Researcher: The target is the molybdopterin synthase sulfur carrier subunit: MAVEILYFAWVRQKVGKGAERIALPPGATDIAGLMAHLAAQSPGHAEAFAHGKQIRAAVNQEFVAPGHPVKDGDEVAFFPPVTGG

The starting antibody Fv, numbered sequentially along its heavy (HC) and light (LC) chains, is: VH: QITLKESGPTLVKPTQTLTLTCSFSGFSLSTIGMGVGWIRQPPGKALEWLALINAKDRKYHTTSLKTRLTISKDTSKNQVVLTMTNMDPVDTATYYCARHVPTSSPYGAIFDIWGQGTTVTVSS VL: ELVLTQPPSVSAAPGQKVTISCSGSSSKTRSYAISWYQQLPGTAPKLLIYDNNERPSGIPDRFSGSKSGTSATLGITGLQTGDEADYYCGTGDFLSGESVFGGGTELTVL

Modelled complex:
């Protein structure tokens, strides 16, 4: 199973790339599992996802919770929440 | 080299449906984050965003024209099609298609490459 | 609904500097990154500035952008007669797909 990832803002800066395609291990079936898997990919990924509670996710451009399932071919975006004024 | 080109009728009658095709090259709508949008400009007036379609077939339309607009794509042909129903003389404008891409900000997406535009006149 | 407001026109002499403002109608403009487009007479718009202050390859550094709060500014130094154009600010939400343009500013080089 593979998903396509977009990173924005400080998440993008810490990861060091704006996009990547990633193969999911059999146990990573939701956004939380995907984030845990991504955190292990590099020091930059680990640093970004250490702040996981400060990261919002969207699947196919729809905002989702960490328990939301991930399917083959999904586009997943990770970004910080909109800061209030 | 990335290019986009608009094609379709240059003259339509009131109440008719306008269909415009954007043919592009140098990129693919199968590429993550890519999209194609449509923007129009009445003579002497400001740019007005109309619609957007992305690589995951998500479609977006400006609220004021939502019921009149349909957007679709054919990824294998590198084409995007805009349909606008119930045309009126106030819809006379130059219609552009443009490539839509993300930036480092999720709240700063842009139209980085534009077609030359096609002028559509709606006869009174 | 987000509205971007620009002055209808500005003018300056060749060699001088001009600024063009772009004001957002809503406090959420603080979170949005502003882009700028140049439209020379009879041509399609061309991207000039993105992410408030970034220049695409090929745009000279006499074009600059900045943003403070809900207001953004395009600066053009060393004005040339070839800079006579309409200038649009814009923004877009990649996640929602929504895009908006300002009303445009006509630059005259006198």
């Amino acid at each position: 199973m593979a998903v396509e990832i977009l990173y924005f803002a400080w998440v993008r800066q810490k990861v060091g790339k704006g996009a990547e395609r990633i193969a999911l291990p059999p146990g990573a079936t939701d956004i939380a599992g995907l984030m845990a898997h991504l955190a292990a990919q590099s020091p930059g990924h680990a640093e970004a996802f250490a702040h996981g509670k400060q990261i919002r996710a969207a699947v196919n451009q729809e905002f989702v919770a960490p328990g939301h399932p991930v399917k083959d071919g999904d586009e997943v975006a990770f970004f910080p929440p909109v800061t209030g004024g | 080299q990335i290019t986009l080109k608009e094609s379709g009728p240059t003259l339509v009658k009131p109440t008719q449906t306008l269909t415009l095709t954007c043919s592009f090259s140098g990129f693919s709508l199968s590429t993550i984050g890519m999209g194609v949008g449509w923007i129009r400009q009445p003579p002497g007036k400001a740019l007005e965003w109309l619609a957007l379609i992305n690589a995951k077939d998500r479609k977006y339309h400006t609220t004021s024209l939502k019921t009149r607009l349909t957007i679709s794509k054919d990824t294998s042909k590198n084409q995007v099609v805009l349909t606008m129903t119930n045309m009126d003389p106030v819809d006379t404008a130059t219609y552009y298609c443009a490539r839509h891409v993300p930036t480092s900000s999720p709240y700063g997406a842009i139209f980085d490459i534009w077609g030359q535009g096609t002028t559509v006149t709606v006869s009174s | 609904e987000l509205v971007l407001t620009q002055p209808p026109s500005v003018s300056a002499a060749p060699g001088q500097k001009v600024t063009i403002s772009c004001s957002g109608s809503s406090s959420k403009t603080r979170s949005y990154a502003i882009s700028w487009y140049q439209q020379l007479p009879g041509t399609a718009p061309k991207l000039l500035i993105y992410d408030n202050n970034e220049r695409p390859s090929g745009i000279p550094d006499r074009f600059s952008g900045s943003k403070s709060g809900t207001s953004a500014t395009l600066g053009i130094t060393g004005l040339q007669t070839g800079d006579e154009a309409d200038y649009y600010c814009g923004t877009g939400d990649f996640l929602s797909g929504e895009s908006v343009f300002g009303g445009g500013t006509e630059l005259t080089v006198l």

Modeller: All structures and outcomes here are predictions, not measurements, and real binding may differ.

Researcher: HC K56 lies against target E75 and hydrogen-bonds to the G73 backbone, while HC R58 bonds to the target's N60 backbone. Could HC K56Q with R58T give a tighter hold?

Modeller: No, the predicted hold is far looser. No reliable pose emerges, but removing positive charges near target E4 and E75 may be costly.

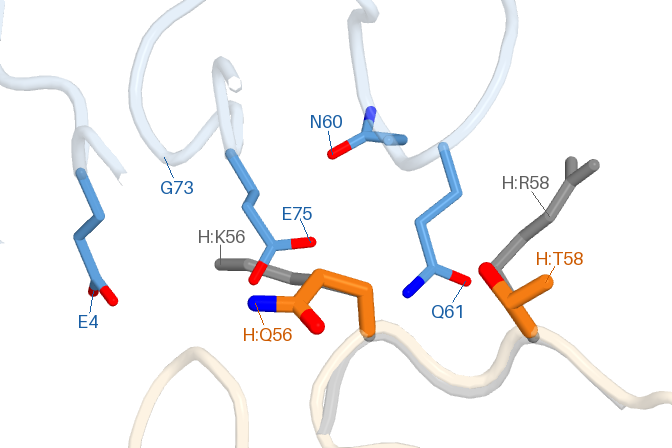
HC K56Q and R58T, overlaid on the earlier pose near target N60, G73 and E75, with old side chains gray, new ones orange and target residues blue. The close-ups each come from a single predicted structure, whose polar contacts are dashed; the text follows the consensus of the predictions, so the two can differ.

Researcher: LC L95 rests on target F63 and F79. Does a candidate with LC L95T and HC K56H show enhanced affinity over the baseline?

Modeller: No, predicted affinity is diminished. The pose is uncertain; threonine probably covers those rings less well, and histidine lacks lysine's reach and dependable charge.

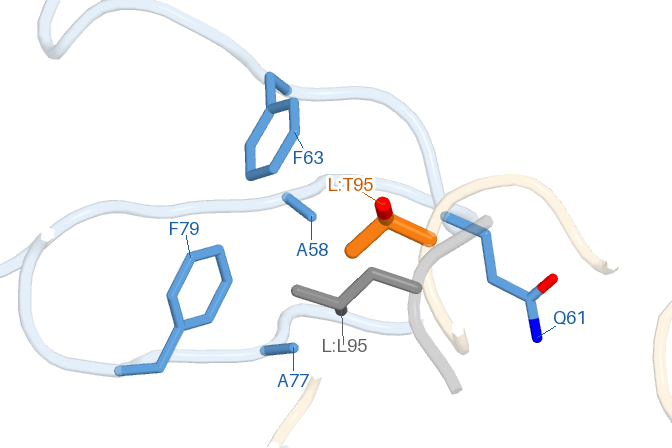
LC L95T beside target Q61, F63 and F79.

Researcher: HC G33 grazes target L6 and E75. Does HC G33R with K56Y weaken binding?

Modeller: Yes, predicted binding is much weaker. With no dependable pose, I can only suspect crowding by arginine or loss of the lysine's charge.

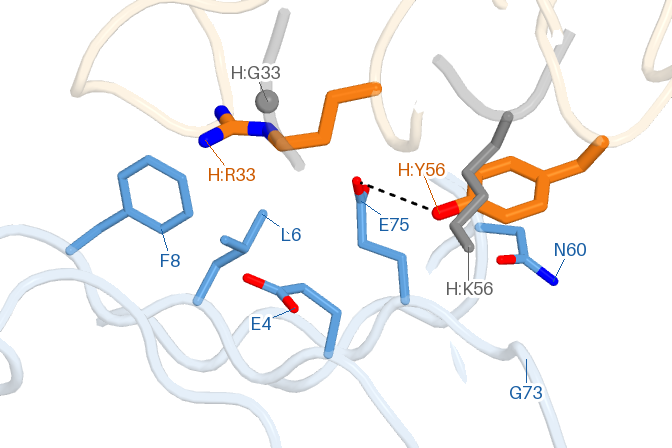
HC G33R and K56Y near target L6, G73 and E75.

Researcher: HC I32 packs against target E4, I5, L6 and E75, and the HC T103 backbone bonds to target R12. Do HC I32T and T103I make a better or worse binder?

Modeller: A worse one in the prediction, with no clear placement. Threonine may offer too little nonpolar surface to the target strand carrying L6.

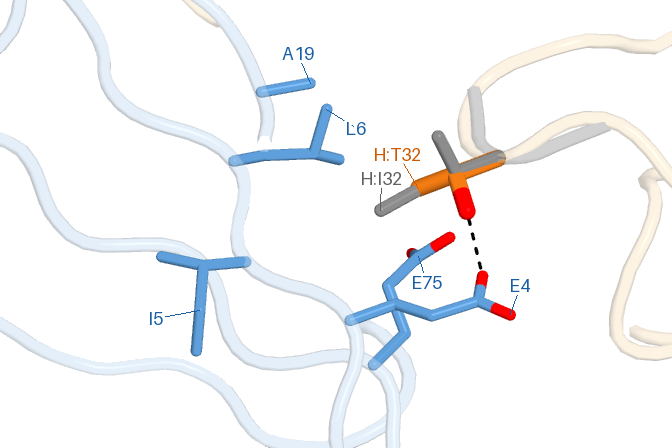
HC I32T beside target E4, I5, L6 and E75.

Researcher: HC P106 touches target F8. LC F94 touches target L6 and F8, and its backbone bonds to Q61. After HC P106I and LC F94Y, does the binder attach better?

Modeller: Yes, it is predicted to attach better, and this becomes the baseline. HC I106 spans target F8 and F79. LC Y94 keeps the old contacts, adds packing with target Q61 and A77, and hydrogen-bonds to E75. HC P102 eases off target F8, and LC L95 off target F79. Isoleucine's nonpolar reach, tyrosine's hydroxyl or both could explain the gain.

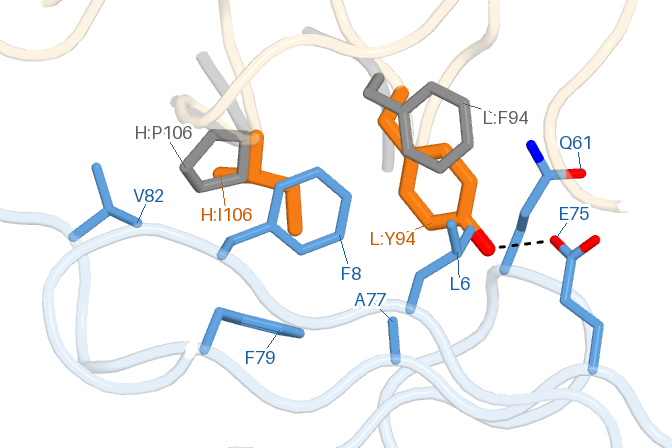
LC F94Y and HC P106I among target F8, Q61, E75 and F79.

Researcher: How would LC Y94I and HC T103E, at that new tyrosine and the backbone contact with target R12, change engagement?

Modeller: They greatly weaken predicted engagement, leaving no trustworthy pose. Isoleucine has neither ring nor hydroxyl, a plausible cause, though the glutamate's effect cannot be separated.

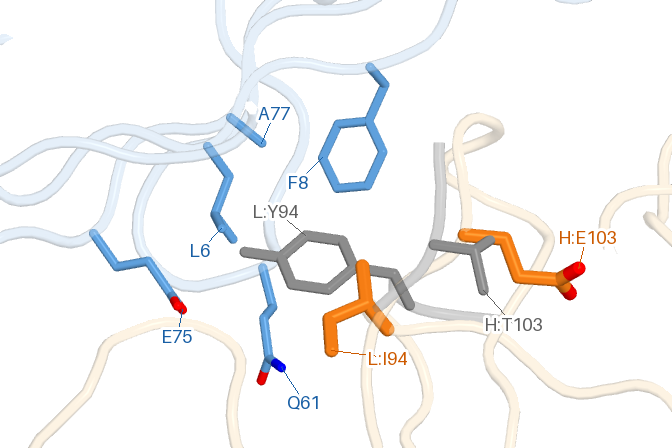
The LC Y94I and HC T103E candidate, with target L6, F8 and E75.

Researcher: HC Y60 hydrogen-bonds to target Q61, and HC Y107 leans on target V82. Could HC Y60A with Y107P tighten the hold?

Modeller: No, the modelled hold is looser. HC A60 has no lasting contact, while HC P107 takes over target F8 and F79 from HC I106, and LC Y94 leaves target A77. That rearrangement may outweigh gains such as a salt bridge from HC R58 to target E62.

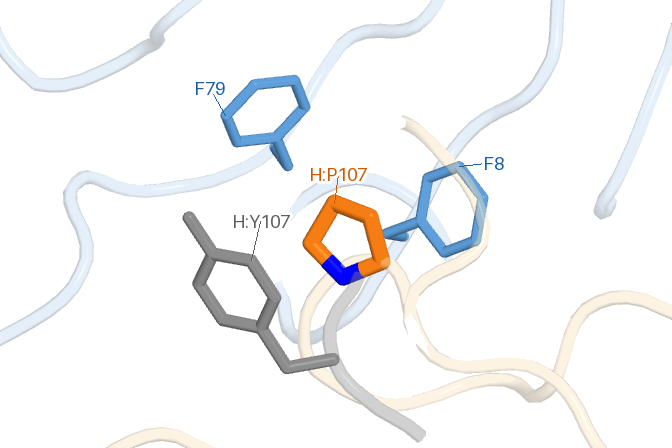
HC Y107P near target F8 and F79, with the old binder overlaid on the new pose.

Researcher: HC I106 covers target F8 and F79, and LC Y94 bonds to target E75. Does HC I106E with LC Y94F enhance affinity?

Modeller: No, computed affinity is sharply diminished, and the pose is unresolved. Charge probably suits that aromatic patch poorly, and phenylalanine gives up the hydroxyl.

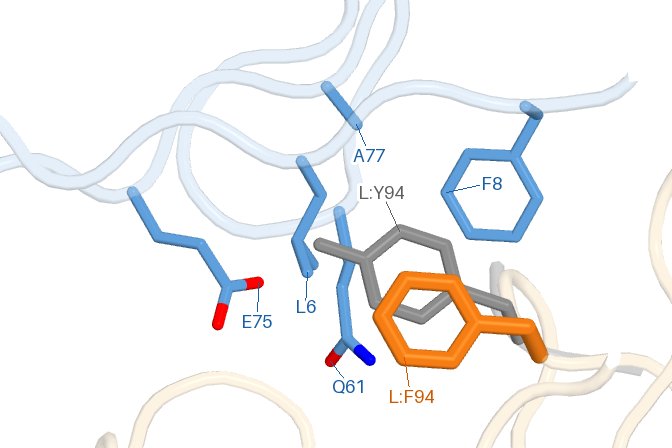
LC Y94F beside target L6, F8 and E75.

Researcher: At the contacts with target F8, F79 and V82, do HC I106Y and Y107V weaken binding?

Modeller: Yes, they are predicted to. HC Y106 reaches target F8, F79 and V82, while HC V107 only brushes V82. The patch stays covered, so the contacts don't readily explain the loss.

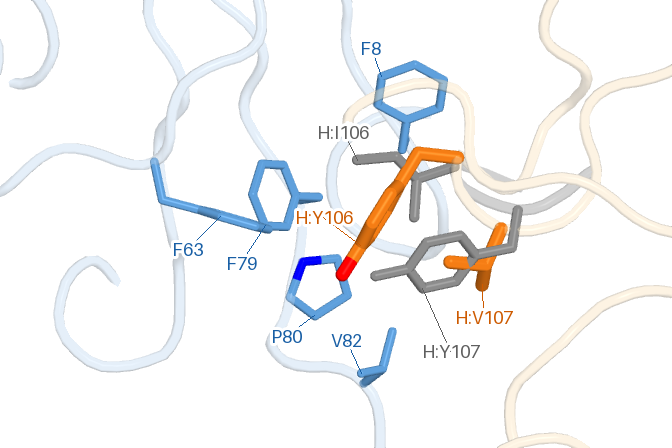
HC I106Y and Y107V near target F8, F79 and V82.

Researcher: HC I32 and LC Y94 both touch target L6. Do HC I32F and LC Y94P make the binder better or worse?

Modeller: Far worse, by prediction, with no settled pose. Proline removes the aromatic ring and constrains the loop, while phenylalanine may be too bulky against the target strand.

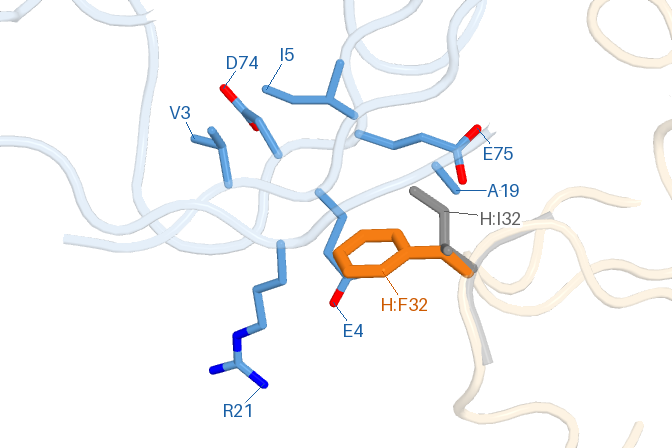
HC I32F, overlaid on the earlier pose near target E4, I5, A19 and E75.

Researcher: HC Y60 and LC Y94 both bond to target Q61. After HC Y60T and LC Y94T, is attachment better?

Modeller: No, the binder is expected to attach less well. HC T60 makes no stable contact, and LC T94 keeps only target F8. Threonine seems too small to fill the LC tyrosine's site.

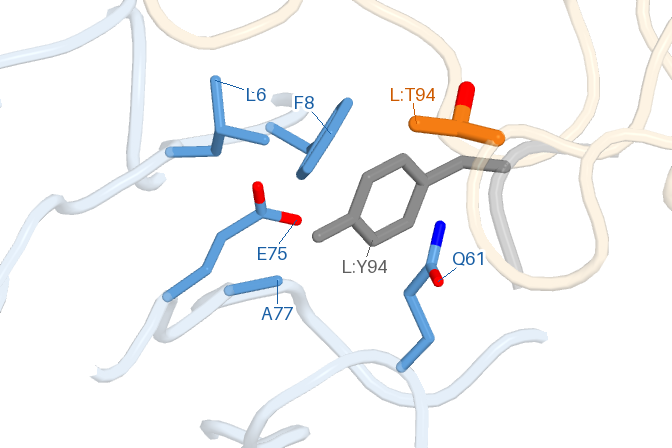
LC Y94T among target L6, F8, Q61 and E75.

Researcher: HC S105 skims target F8, which LC Y94 also contacts. How would HC S105V with LC Y94Q change engagement?

Modeller: Modelled engagement weakens greatly. No pose is convincing, but flexible, polar glutamine is probably a poor replacement for a ring against target L6 and F8.

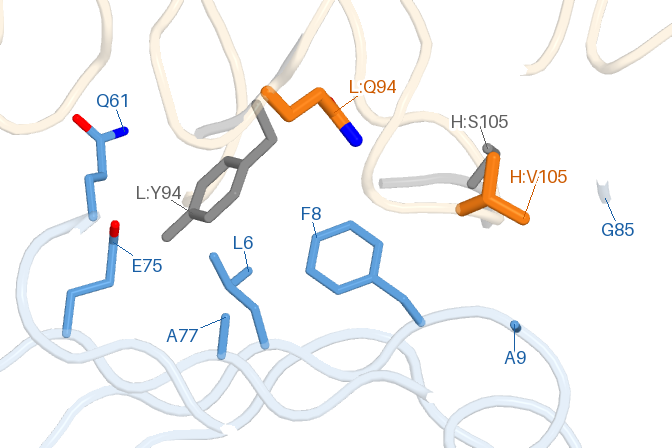
LC Y94Q and HC S105V near target L6, F8, A9 and E75.

Researcher: In the baseline, HC R58 touches target N60 and bonds to Q61, and LC S31 bonds to the target's T83 backbone. Could HC R58P with LC S31I tighten the hold?

Modeller: No, a looser hold is predicted. HC P58 hardly reaches its target neighbours, and LC I31 trades the hydrogen bond for packing against target V82. HC P102 regains target F8, but LC Y94 loses target A77. The added packing may not repay the lost polar contacts.

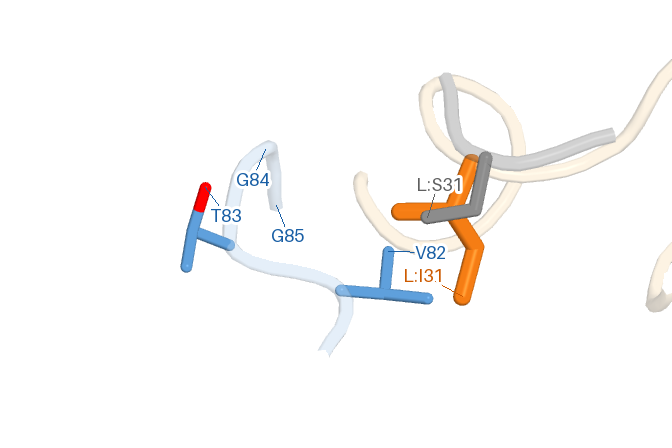
LC S31I beside target V82 and T83.

Researcher: LC L95 now sits against target F63 and Q61, the partner of HC Y60. Does HC Y60I with LC L95T enhance affinity?

Modeller: No, expected affinity is diminished. HC I60 finds no steady partner, LC T95 retains only target F63, and HC I32 loses target I5. Thinner contact around target Q61 may be responsible.

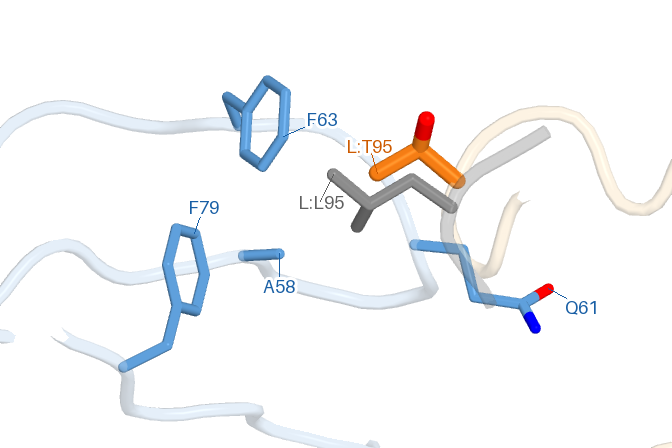
LC L95T near target A58, Q61 and F63.

Researcher: At the contacts with target N60, Q61, F8 and F79, do HC R58E and I106V weaken binding?

Modeller: Yes, predicted binding drops steeply, with no credible pose. Glutamate could be repelled by target E62, and valine may fall short of the aromatic rings.

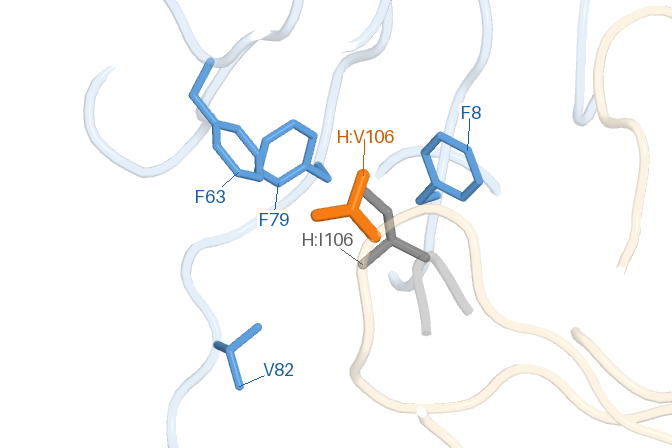
HC I106V beside target F8 and F79.

Researcher: HC P102 only grazes target F8, and the HC T103 backbone bonds to target R12. Do HC P102L and T103E make a better or worse binder?

Modeller: A better one in the prediction, so both enter the baseline. HC L102 packs against target L6, HC E103 keeps the backbone bond, and HC I32 shifts from target I5 to A19. Added nonpolar packing is a plausible reason, though neither substitution is isolated.

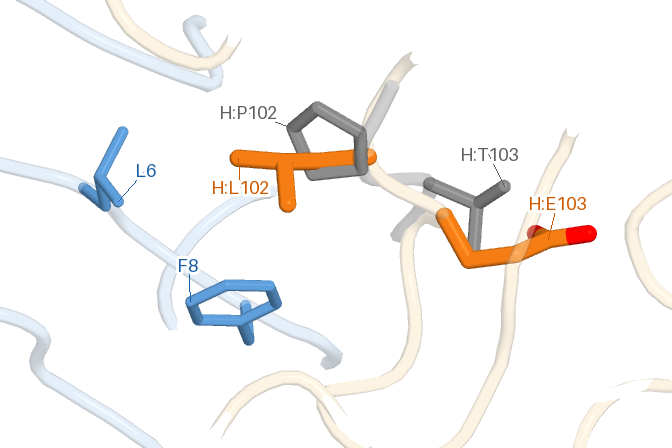
HC P102L and T103E, with target L6 and F8.

Researcher: HC Y60 still bonds to target Q61, and HC Y107 rests on target V82. After HC Y60A and Y107N, does the binder attach better?

Modeller: No, predicted attachment is about as before, and the baseline stays. HC A60 loses the bond and HC N107 scarcely meets target V82. A new salt bridge from HC R58 to target E62 may compensate.

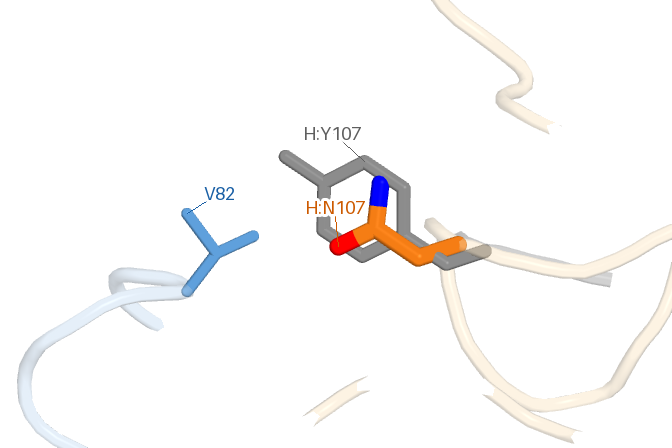
HC Y107N beside target V82.

Researcher: How would HC E103T and Y107R, at the contacts with target R12 and V82, change engagement?

Modeller: They strengthen predicted engagement, and both are kept. The restored HC T103 bonds to target R12 through its backbone, and HC R107 lies against target V82. The partners are unchanged, so the contacts leave the gain unexplained.

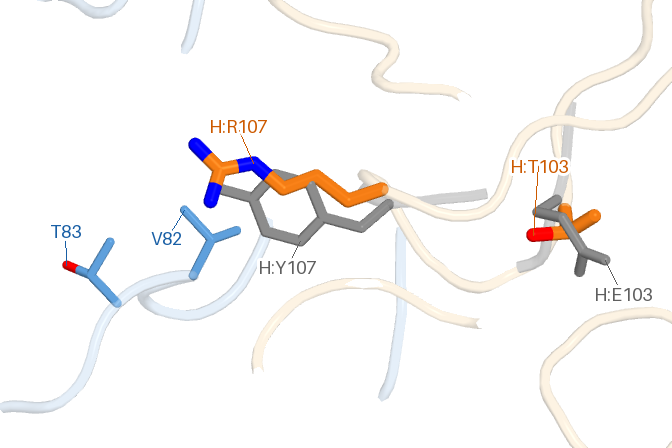
HC Y107R and E103T, with target V82 and T83.

Researcher: Which design is best overall?

Modeller: The one carrying HC P102L, P106I and Y107R with LC F94Y, predicted to bind far better than the start: VH: QITLKESGPTLVKPTQTLTLTCSFSGFSLSTIGMGVGWIRQPPGKALEWLALINAKDRKYHTTSLKTRLTISKDTSKNQVVLTMTNMDPVDTATYYCARHVLTSSIRGAIFDIWGQGTTVTVSS VL: ELVLTQPPSVSAAPGQKVTISCSGSSSKTRSYAISWYQQLPGTAPKLLIYDNNERPSGIPDRFSGSKSGTSATLGITGLQTGDEADYYCGTGDYLSGESVFGGGTELTVL

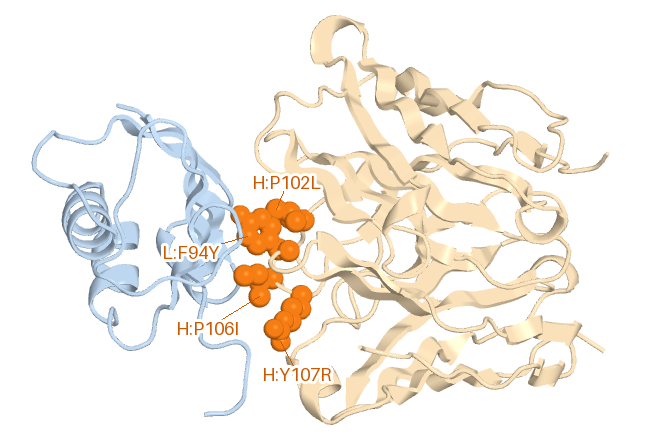
The whole final complex, with the target pale blue, the binder pale orange and side chains that differ from the start as orange spheres.

Researcher: What does this target want from a binder?

Modeller: The predictions favor nonpolar cover over target L6, F8, F63 and F79, supplied by aliphatic side chains at HC 32, 102 and 106 and LC 95. At LC 94 they favor tyrosine, whose ring joins that patch while its hydroxyl reaches target E75.

Around this core, they favor lysine at HC 56, which ends up salt-bridged to target E4. HC N54 and Y60 hydrogen-bond to target Q61, though that tyrosine can be dispensable, and the HC 103 and 104 backbones bond to target R12 and A9. The best design puts arginine at HC 107, against target V82.

Candidates fare worse in the predictions when they remove the LC 94 ring, replace HC K56 or R58, or put polar or charged residues at HC 32, HC 106 or LC 95. Because the substitutions come in pairs, each single-position preference remains an inference.